The target is a WXG100 family type VII secretion target from Glycomyces.

Target sequence: MASTAEIKAQIQSAIEQVNEAAASLGNAQSQTDTAIGTGAGATQETSSSLPGEALGQWQQAKERLEEALNLYQAGAETFEQYINTI

Starting nanobody, numbered sequentially along the chain: EVQLQASGGGLVQAGGSLRLSCAASGRTSGIFNTAWFRQAPGKEREFVTAISRYTGTTSYTDSVKGRFTISRDNAKNTVYLEMNSLKPEDTAVYYCATSVLVSILRARSESGIDYWGQGTQVTVSS

Backbone model:
């Protein structure tokens, strides 16, 4: 039977593991920003609607990454709240 | 690789207000929490407040609750500290600081901070 201290330590370990996932998604978000900027710069003079459509799809990808990062932070906050109840 | 620029300090009368800004540049993608610390002459640097980048959750040291408000504008990579009802005891150099850890609780201590700004002086006269 795990002690309260052992349970808190395992939860803190899980939060540390999420840090690595969150850092990877943050880097992906930055790379997406860079790609959007490059694509926008390359297509400023076009009359085609395709570049805008593609950039819009990458902007949606960035929004999904932000939602995931929010959930990583929120989950860590919820576990920290649980730790305070035990 | 993250550079933090704190600004907005100055001299103000007791009861007055100031707004500090912390602008981040460089590789900001890894920032999850931004905090303000302060150091008064002859004292250890102490935690003041923090905000989570993605959830917007805030944390305040007890002595500033109700007087200070932290906020963020992620589009500008900037965090603000609105300081109201200032007291002479608030006189200090204020440092903005960032953490790459998801937990805001880790940003309450210097050991959880990865990057520090230069600091901006706040002086509250009686």
């Amino acid at each position: 039977m795990a002690s309260t201290a052992e349970i808190k330590a395992q939860i803190q370990s899980a939060i540390e593991q999420v840090n690595e996932a969150a850092a990877s998604l943050g880097n992906a978000q930055s790379q997406t920003d860079t790609a959007i900027g490059t694509g926008a710069g390359a297509t400023q003079e076009t009359s085609s609607s395709l570049p805008g459509e593609a950039l819009g799809q990458w902007q949606q990808a960035k929004e999904r990454l932000e939602e995931a990062l929010n959930l990583y932070q929120a989950g860590a906050e919820t576990f920290e709240q649980y730790i305070n109840t035990i | 690789e993250v550079q933090l620029q704190a600004s907005g300090g100055g001299l103000v009368q007791a009861g007055g207000s100031l707004r500090l800004s912390c602008a981040a540049s460089g590789r900001t993608s890894g920032i999850f929490n931004t905090a303000w610390f302060r150091q008064a002459p002859g004292k250890e640097r102490e935690f003041v407040t923090a905000i989570s980048r993605y959830t917007g959750t805030t944390s305040y040291t007890d002595s500033v609750k109700g007087r200070f408000t932290i906020s963020r504008d992620n589009a500008k990579n900037t965090v603000y500290l609105e300081m109201n009802s200032l007291k002479p005891e608030d006189t200090a150099v204020y440092y903005c600081a960032t953490s790459v850890l998801v937990s805001i609780l880790r940003a309450r201590s210097e050991s959880g901070i990865d990057y520090w700004g230069q600091g901006t002086q706040v002086t509250v006269s009686s």

Nothing here is measured: every structure and every effect on binding is a computed prediction.

The binder's Tyr54, in CDR2, rests against the target's Glu66, Leu69, Asn70 and Gln73. Would Tyr54Glu hurt how it sticks?

Prediction: Yes, it should hurt. Glu54 keeps the backbone hydrogen bonds to Asn70 and Gln73, but brings a negative charge close to Glu66, which probably repels it. The starting design remains the template, the best design so far.

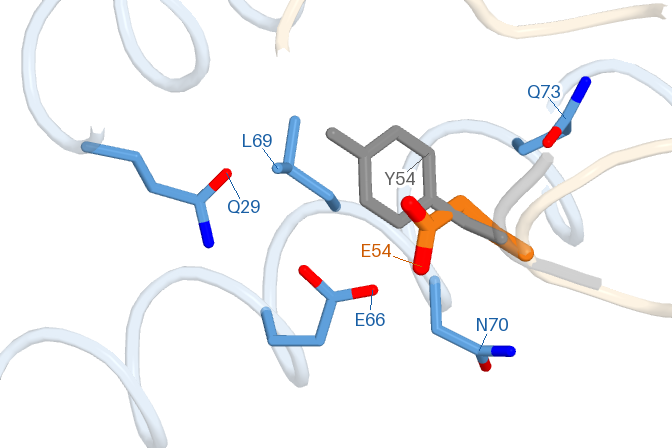
Tyr54Glu near the target's Glu66, Leu69, Asn70 and Gln73, with the old side chain gray, the new one orange and target residues blue. In every panel, a dashed line is a polar contact in that particular model; a bond that most other predictions lack is treated as absent in the text.

Also in CDR2, Ser52 only grazes the target's Gln73 and Glu77. Up, down or flat: how does Ser52Val affect binding?

Prediction: Down, a long way. No reliable pose emerges, so there are no new contacts to read. Perhaps the branched side chain lacks room.

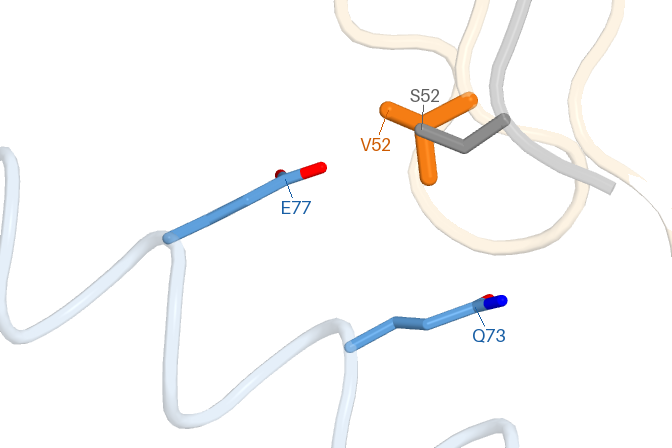
Ser52Val beside the target's Gln73 and Glu77.

In CDR3, Ser103 hydrogen-bonds to the target's Glu80. Would ordering Ser103His give us a better binder?

Prediction: No, a worse one. Histidine keeps the bond and adds packing against Ile15 and Glu80, so the contacts alone do not explain the loss.

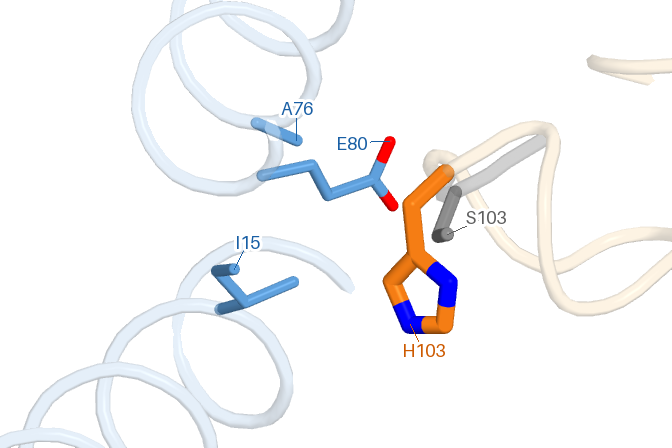
Ser103His with the target's Ile15, Ala76 and Glu80.

Val100, in CDR3, has no consistent contact with the target. Would Val100Ser hurt binding?

Prediction: No, it should actually help. The backbone of Ser100 hydrogen-bonds to the target's Asn19, while the binder's Leu101 loses its packing there. The small, polar side chain may let the loop settle differently. This variant becomes the template.

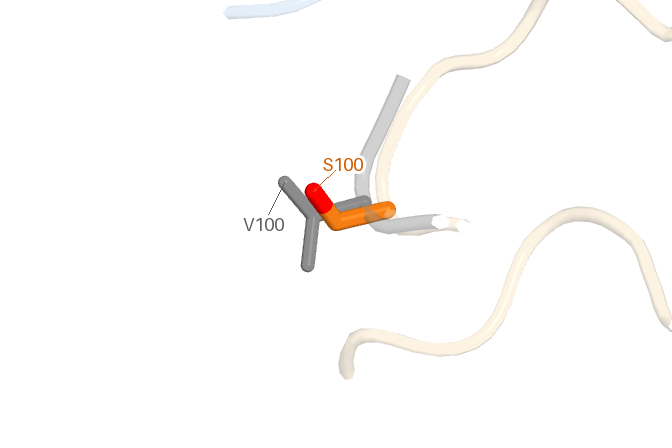
Val100Ser, with no target residue near enough to be drawn.

Phe32, in CDR1, lies against the target's Ala22 and Leu69, its backbone bonded to Gln73. Does Phe32Gly send binding up, down or nowhere?

Prediction: Sharply down. The bond to Gln73 survives, but the packing goes, as does Ser100's bond to Asn19. The ring probably matters because it buries a hydrophobic patch that glycine cannot cover.

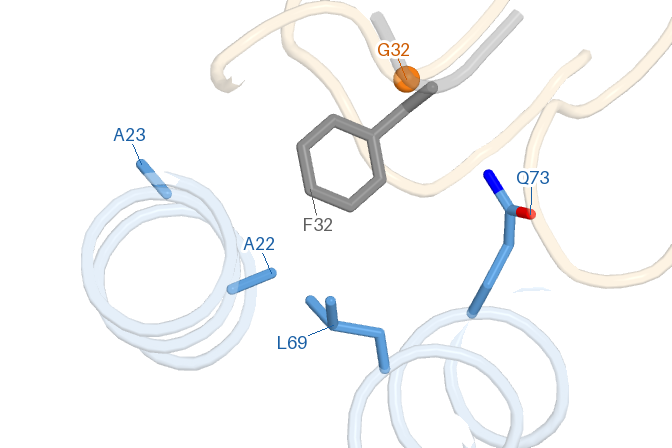
Phe32Gly with the target's Ala22, Ala23, Leu69 and Gln73.

In the current template, Ser52 presses on the target's Gln73 and hydrogen-bonds to Glu77. Would ordering Ser52Asn get us a better binder?

Prediction: No, a much worse one. Asn52 loses the bond and hardly reaches Gln73. The pose shifts, breaking backbone bonds from Phe32 to Gln73 and from Tyr54 to Asn70. Polarity alone is apparently not enough here.

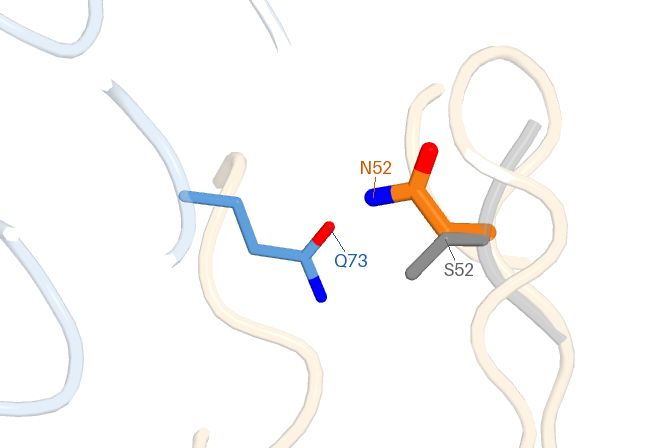
Ser52Asn by the target's Gln73, with the old binder laid onto the new pose.

This step pairs Ser52, on the target's Gln73 and Glu77, with Tyr54, on Glu66, Leu69 and Asn70. Would Ser52Thr + Tyr54Arg hurt?

Prediction: Yes, badly, leaving no dependable pose. Threonine retains a hydroxyl and arginine could in principle pair with Glu66, but the combination fails, and we cannot say which replacement is responsible.

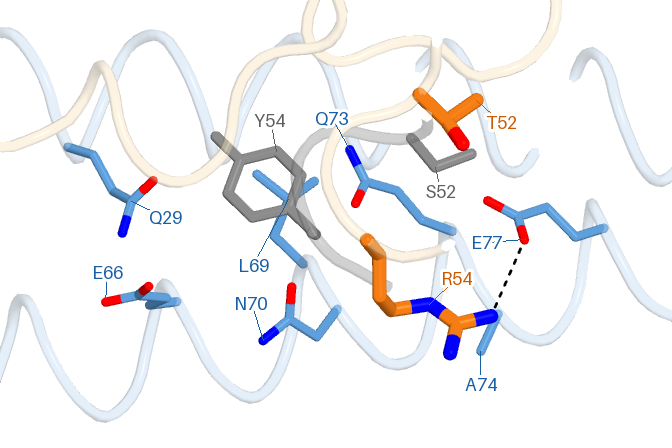
Ser52Thr + Tyr54Arg near the target's Glu66, Leu69, Asn70, Gln73 and Glu77.

Take Ser52 alone, with its hydrogen bond to the target's Glu77. Up, down or flat for Ser52Phe?

Prediction: Far down. The ring touches Gln73 but cannot make that bond. The pose moves, losing the same two backbone bonds as with asparagine, which suggests that extra bulk displaces the binder.

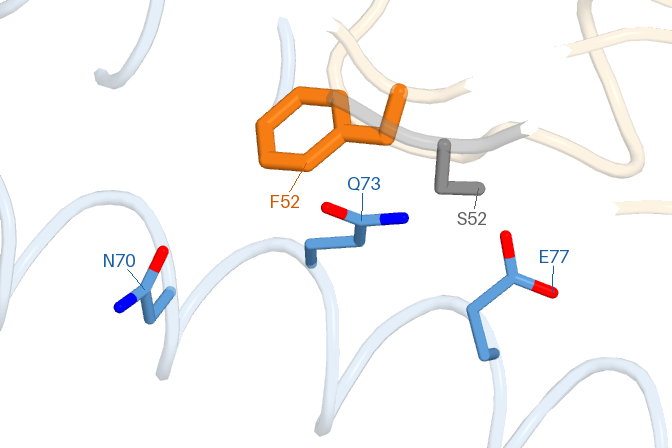
Ser52Phe with the target's Asn70, Gln73 and Glu77.

Val102, in CDR3, packs against the target's Asn19 and makes backbone bonds to Asn19 and Gln73, while Ser52 holds Glu77. Would ordering Ser52Leu + Val102Tyr improve on the template?

Prediction: No, this binder is far worse. Leu52 touches Gln73 and Glu77 without a hydrogen bond. Tyr102 lies against Gln12 and Glu16 instead, giving up both backbone bonds. Either loss could account for the drop.

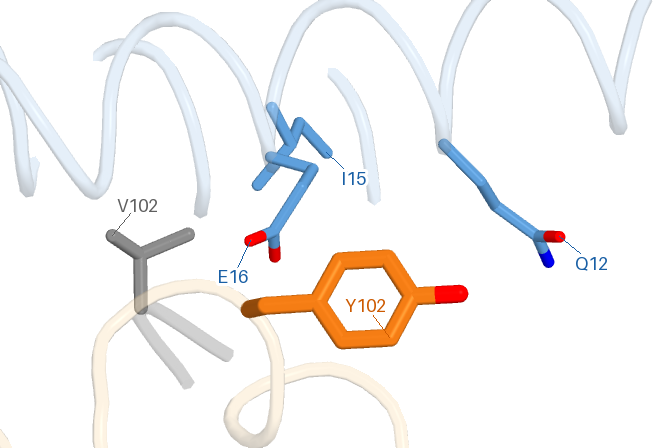
Val102Tyr with the target's Gln12, Ile15 and Glu16, the old binder laid onto the new pose.

Tyr54 covers the target's Glu66, Leu69 and Asn70, and Leu105, in CDR3, leans on Glu80. Would Tyr54Ser + Leu105His hurt?

Prediction: Yes, it is expected to. Ser54 hydrogen-bonds to Asn70 and Gln73 but no longer reaches Glu66 or Leu69, while His105 still meets Glu80. Losing the ring's coverage is a plausible cause, though this step does not isolate it.

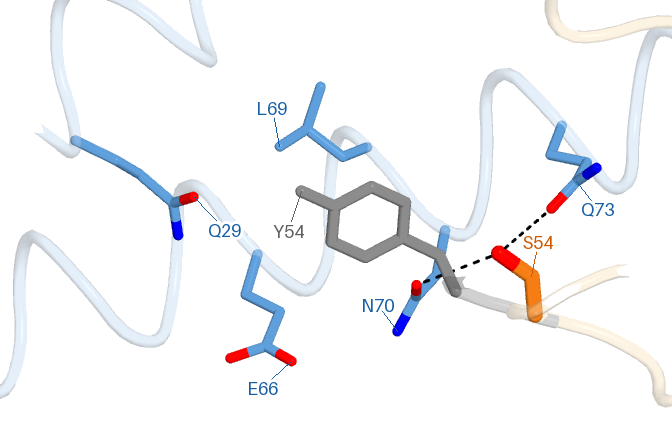
Tyr54Ser near the target's Glu66, Leu69, Asn70 and Gln73.

Asn33, in CDR1, hydrogen-bonds to the target's Gln73, and Ser103 to Glu80. Up, down or flat: what does Asn33Ile + Ser103Thr do?

Prediction: Up. Ile33 only brushes Gln73, but Thr103 keeps the Glu80 bond and packs against Ala76, Glu77 and Glu80. The binder's Phe32 also reaches Ala23, and Thr55 gains a backbone bond to Gln73. Threonine's added methyl may improve the fit, although neither replacement is tested alone. Both enter the template.

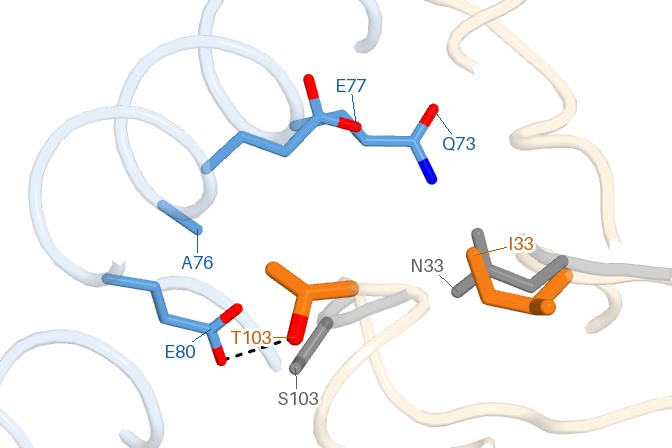
Asn33Ile + Ser103Thr with the target's Gln73, Ala76, Glu77 and Glu80.

Ser100 meets the target's Asn19 through a backbone bond. Would ordering Ser100Gly give us a better binder?

Prediction: No, a worse one. Gly100 scarcely contacts Asn19, and although Leu101 picks up a backbone bond to that residue, Val102 loses its hold there. Glycine's flexibility may let the loop slip.

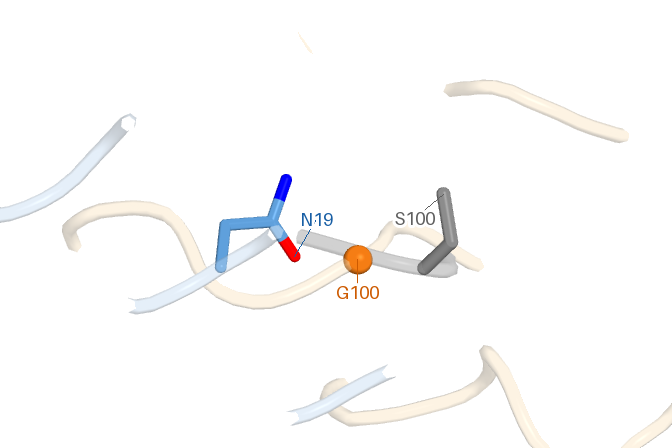
Ser100Gly beside the target's Asn19.

Ser52 still sits against the target's Gln73 and bonds to Glu77. Would Ser52Asp hurt?

Prediction: Yes, severely, and no trustworthy pose is found. Aspartate is larger than serine, like every residue tried here, and its negative charge probably adds repulsion from Glu77.

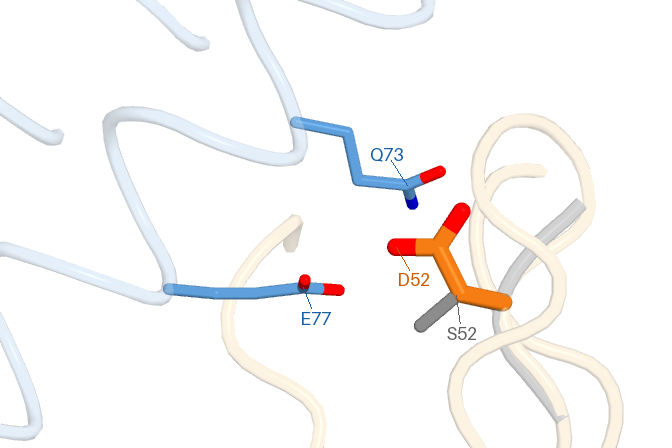
Ser52Asp laid onto the template's pose, by the target's Gln73 and Glu77.

Tyr54 spans the target's Glu66, Leu69, Asn70 and Gln73, while Thr103 contacts Ala76, Glu77 and Glu80. Is Tyr54Ala + Thr103Tyr up, down or flat?

Prediction: Steeply down, with no credible pose. Removing one ring may cost packing and adding the other may cause crowding, but their effects cannot be separated.

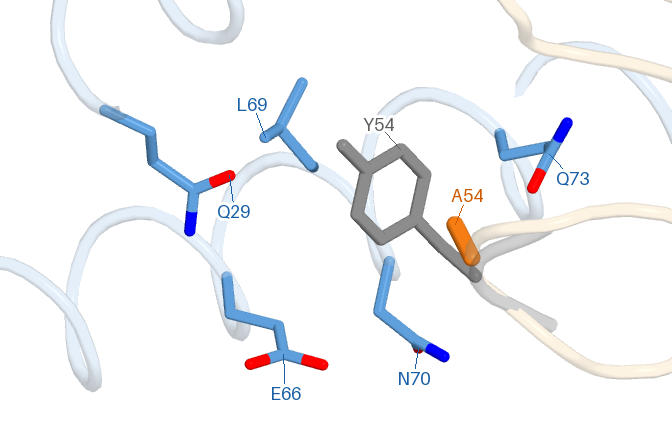
Tyr54Ala laid onto the template's pose, near the target's Glu66, Leu69, Asn70 and Gln73.

Leu101, in CDR3, now just skims the target's Asn19. Would ordering Leu101Arg buy us a better binder?

Prediction: No, a roughly equivalent one. Arg101 makes only glancing contact with Glu16 and Asn19 and forms no salt bridge, so its charge seems to go unused. The template keeps leucine.

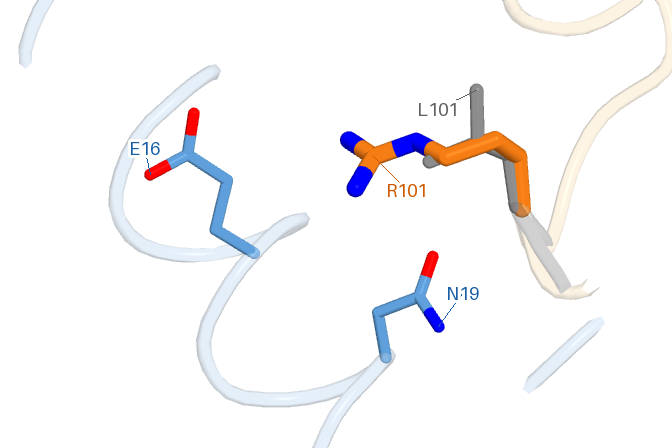
Leu101Arg with the target's Glu16 and Asn19.

Val102 both packs against and makes backbone bonds to the target's Asn19 and Gln73. Would Val102Ile hurt?

Prediction: No, it should help. Ile102 keeps those contacts and extends to Val18, Tyr72 and Ala76. One more carbon probably fills the space between the helices without disturbing the backbone. This replacement is kept.

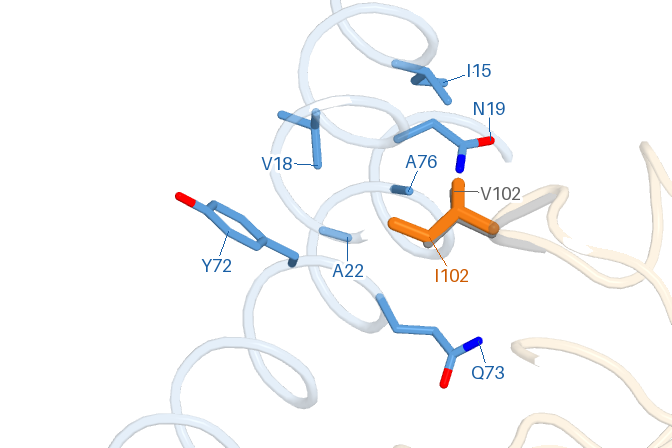
Val102Ile among the target's Val18, Asn19, Tyr72, Gln73 and Ala76.

The best design overall carries Asn33Ile + Val100Ser + Val102Ile + Ser103Thr. It has a confidently modelled interface and is predicted to bind far better than the starting nanobody.

Final sequence: EVQLQASGGGLVQAGGSLRLSCAASGRTSGIFITAWFRQAPGKEREFVTAISRYTGTTSYTDSVKGRFTISRDNAKNTVYLEMNSLKPEDTAVYYCATSSLITILRARSESGIDYWGQGTQVTVSS

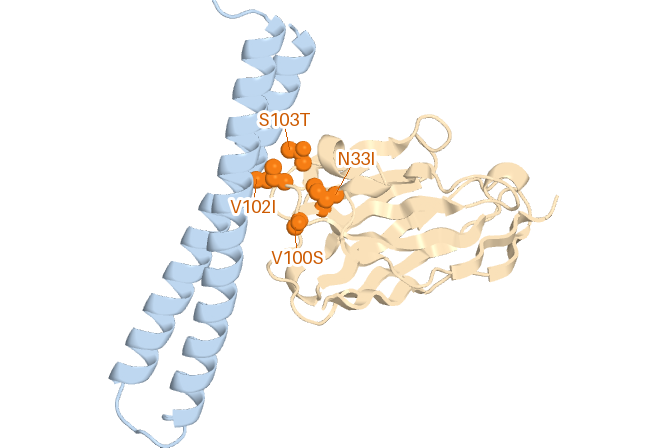
The final complex, with the target pale blue, the binder pale orange and side chains that differ from the start as orange spheres.

So what does this target want? The predictions favor a binder that covers its helical surface while hydrogen-bonding to its Asn19, Asn70, Gln73, Glu77 and Glu80. They favor aromatic rings at binder positions 32 and 54, phenylalanine over the target's Ala22, Ala23 and Leu69, and tyrosine along Glu66, Leu69 and Asn70. Position 52 prefers serine, which joins the binder's Thr55 and Thr57 in bonding to Glu77. In CDR3, they favor serine at 100, isoleucine at 102 for hydrophobic packing, and a small hydroxyl-bearing residue at 103 facing Glu80, with threonine doing best in the company of Ile33. Position 101 accepts leucine or arginine.

The predictions argue against anything larger than serine at 52, acidic side chains next to the target's Glu66 or Glu77, glycine at 32 or 100, and histidine at 103. Tyrosine at 102 or 103 and small residues at 54 are also suspect, though they appear only in paired replacements.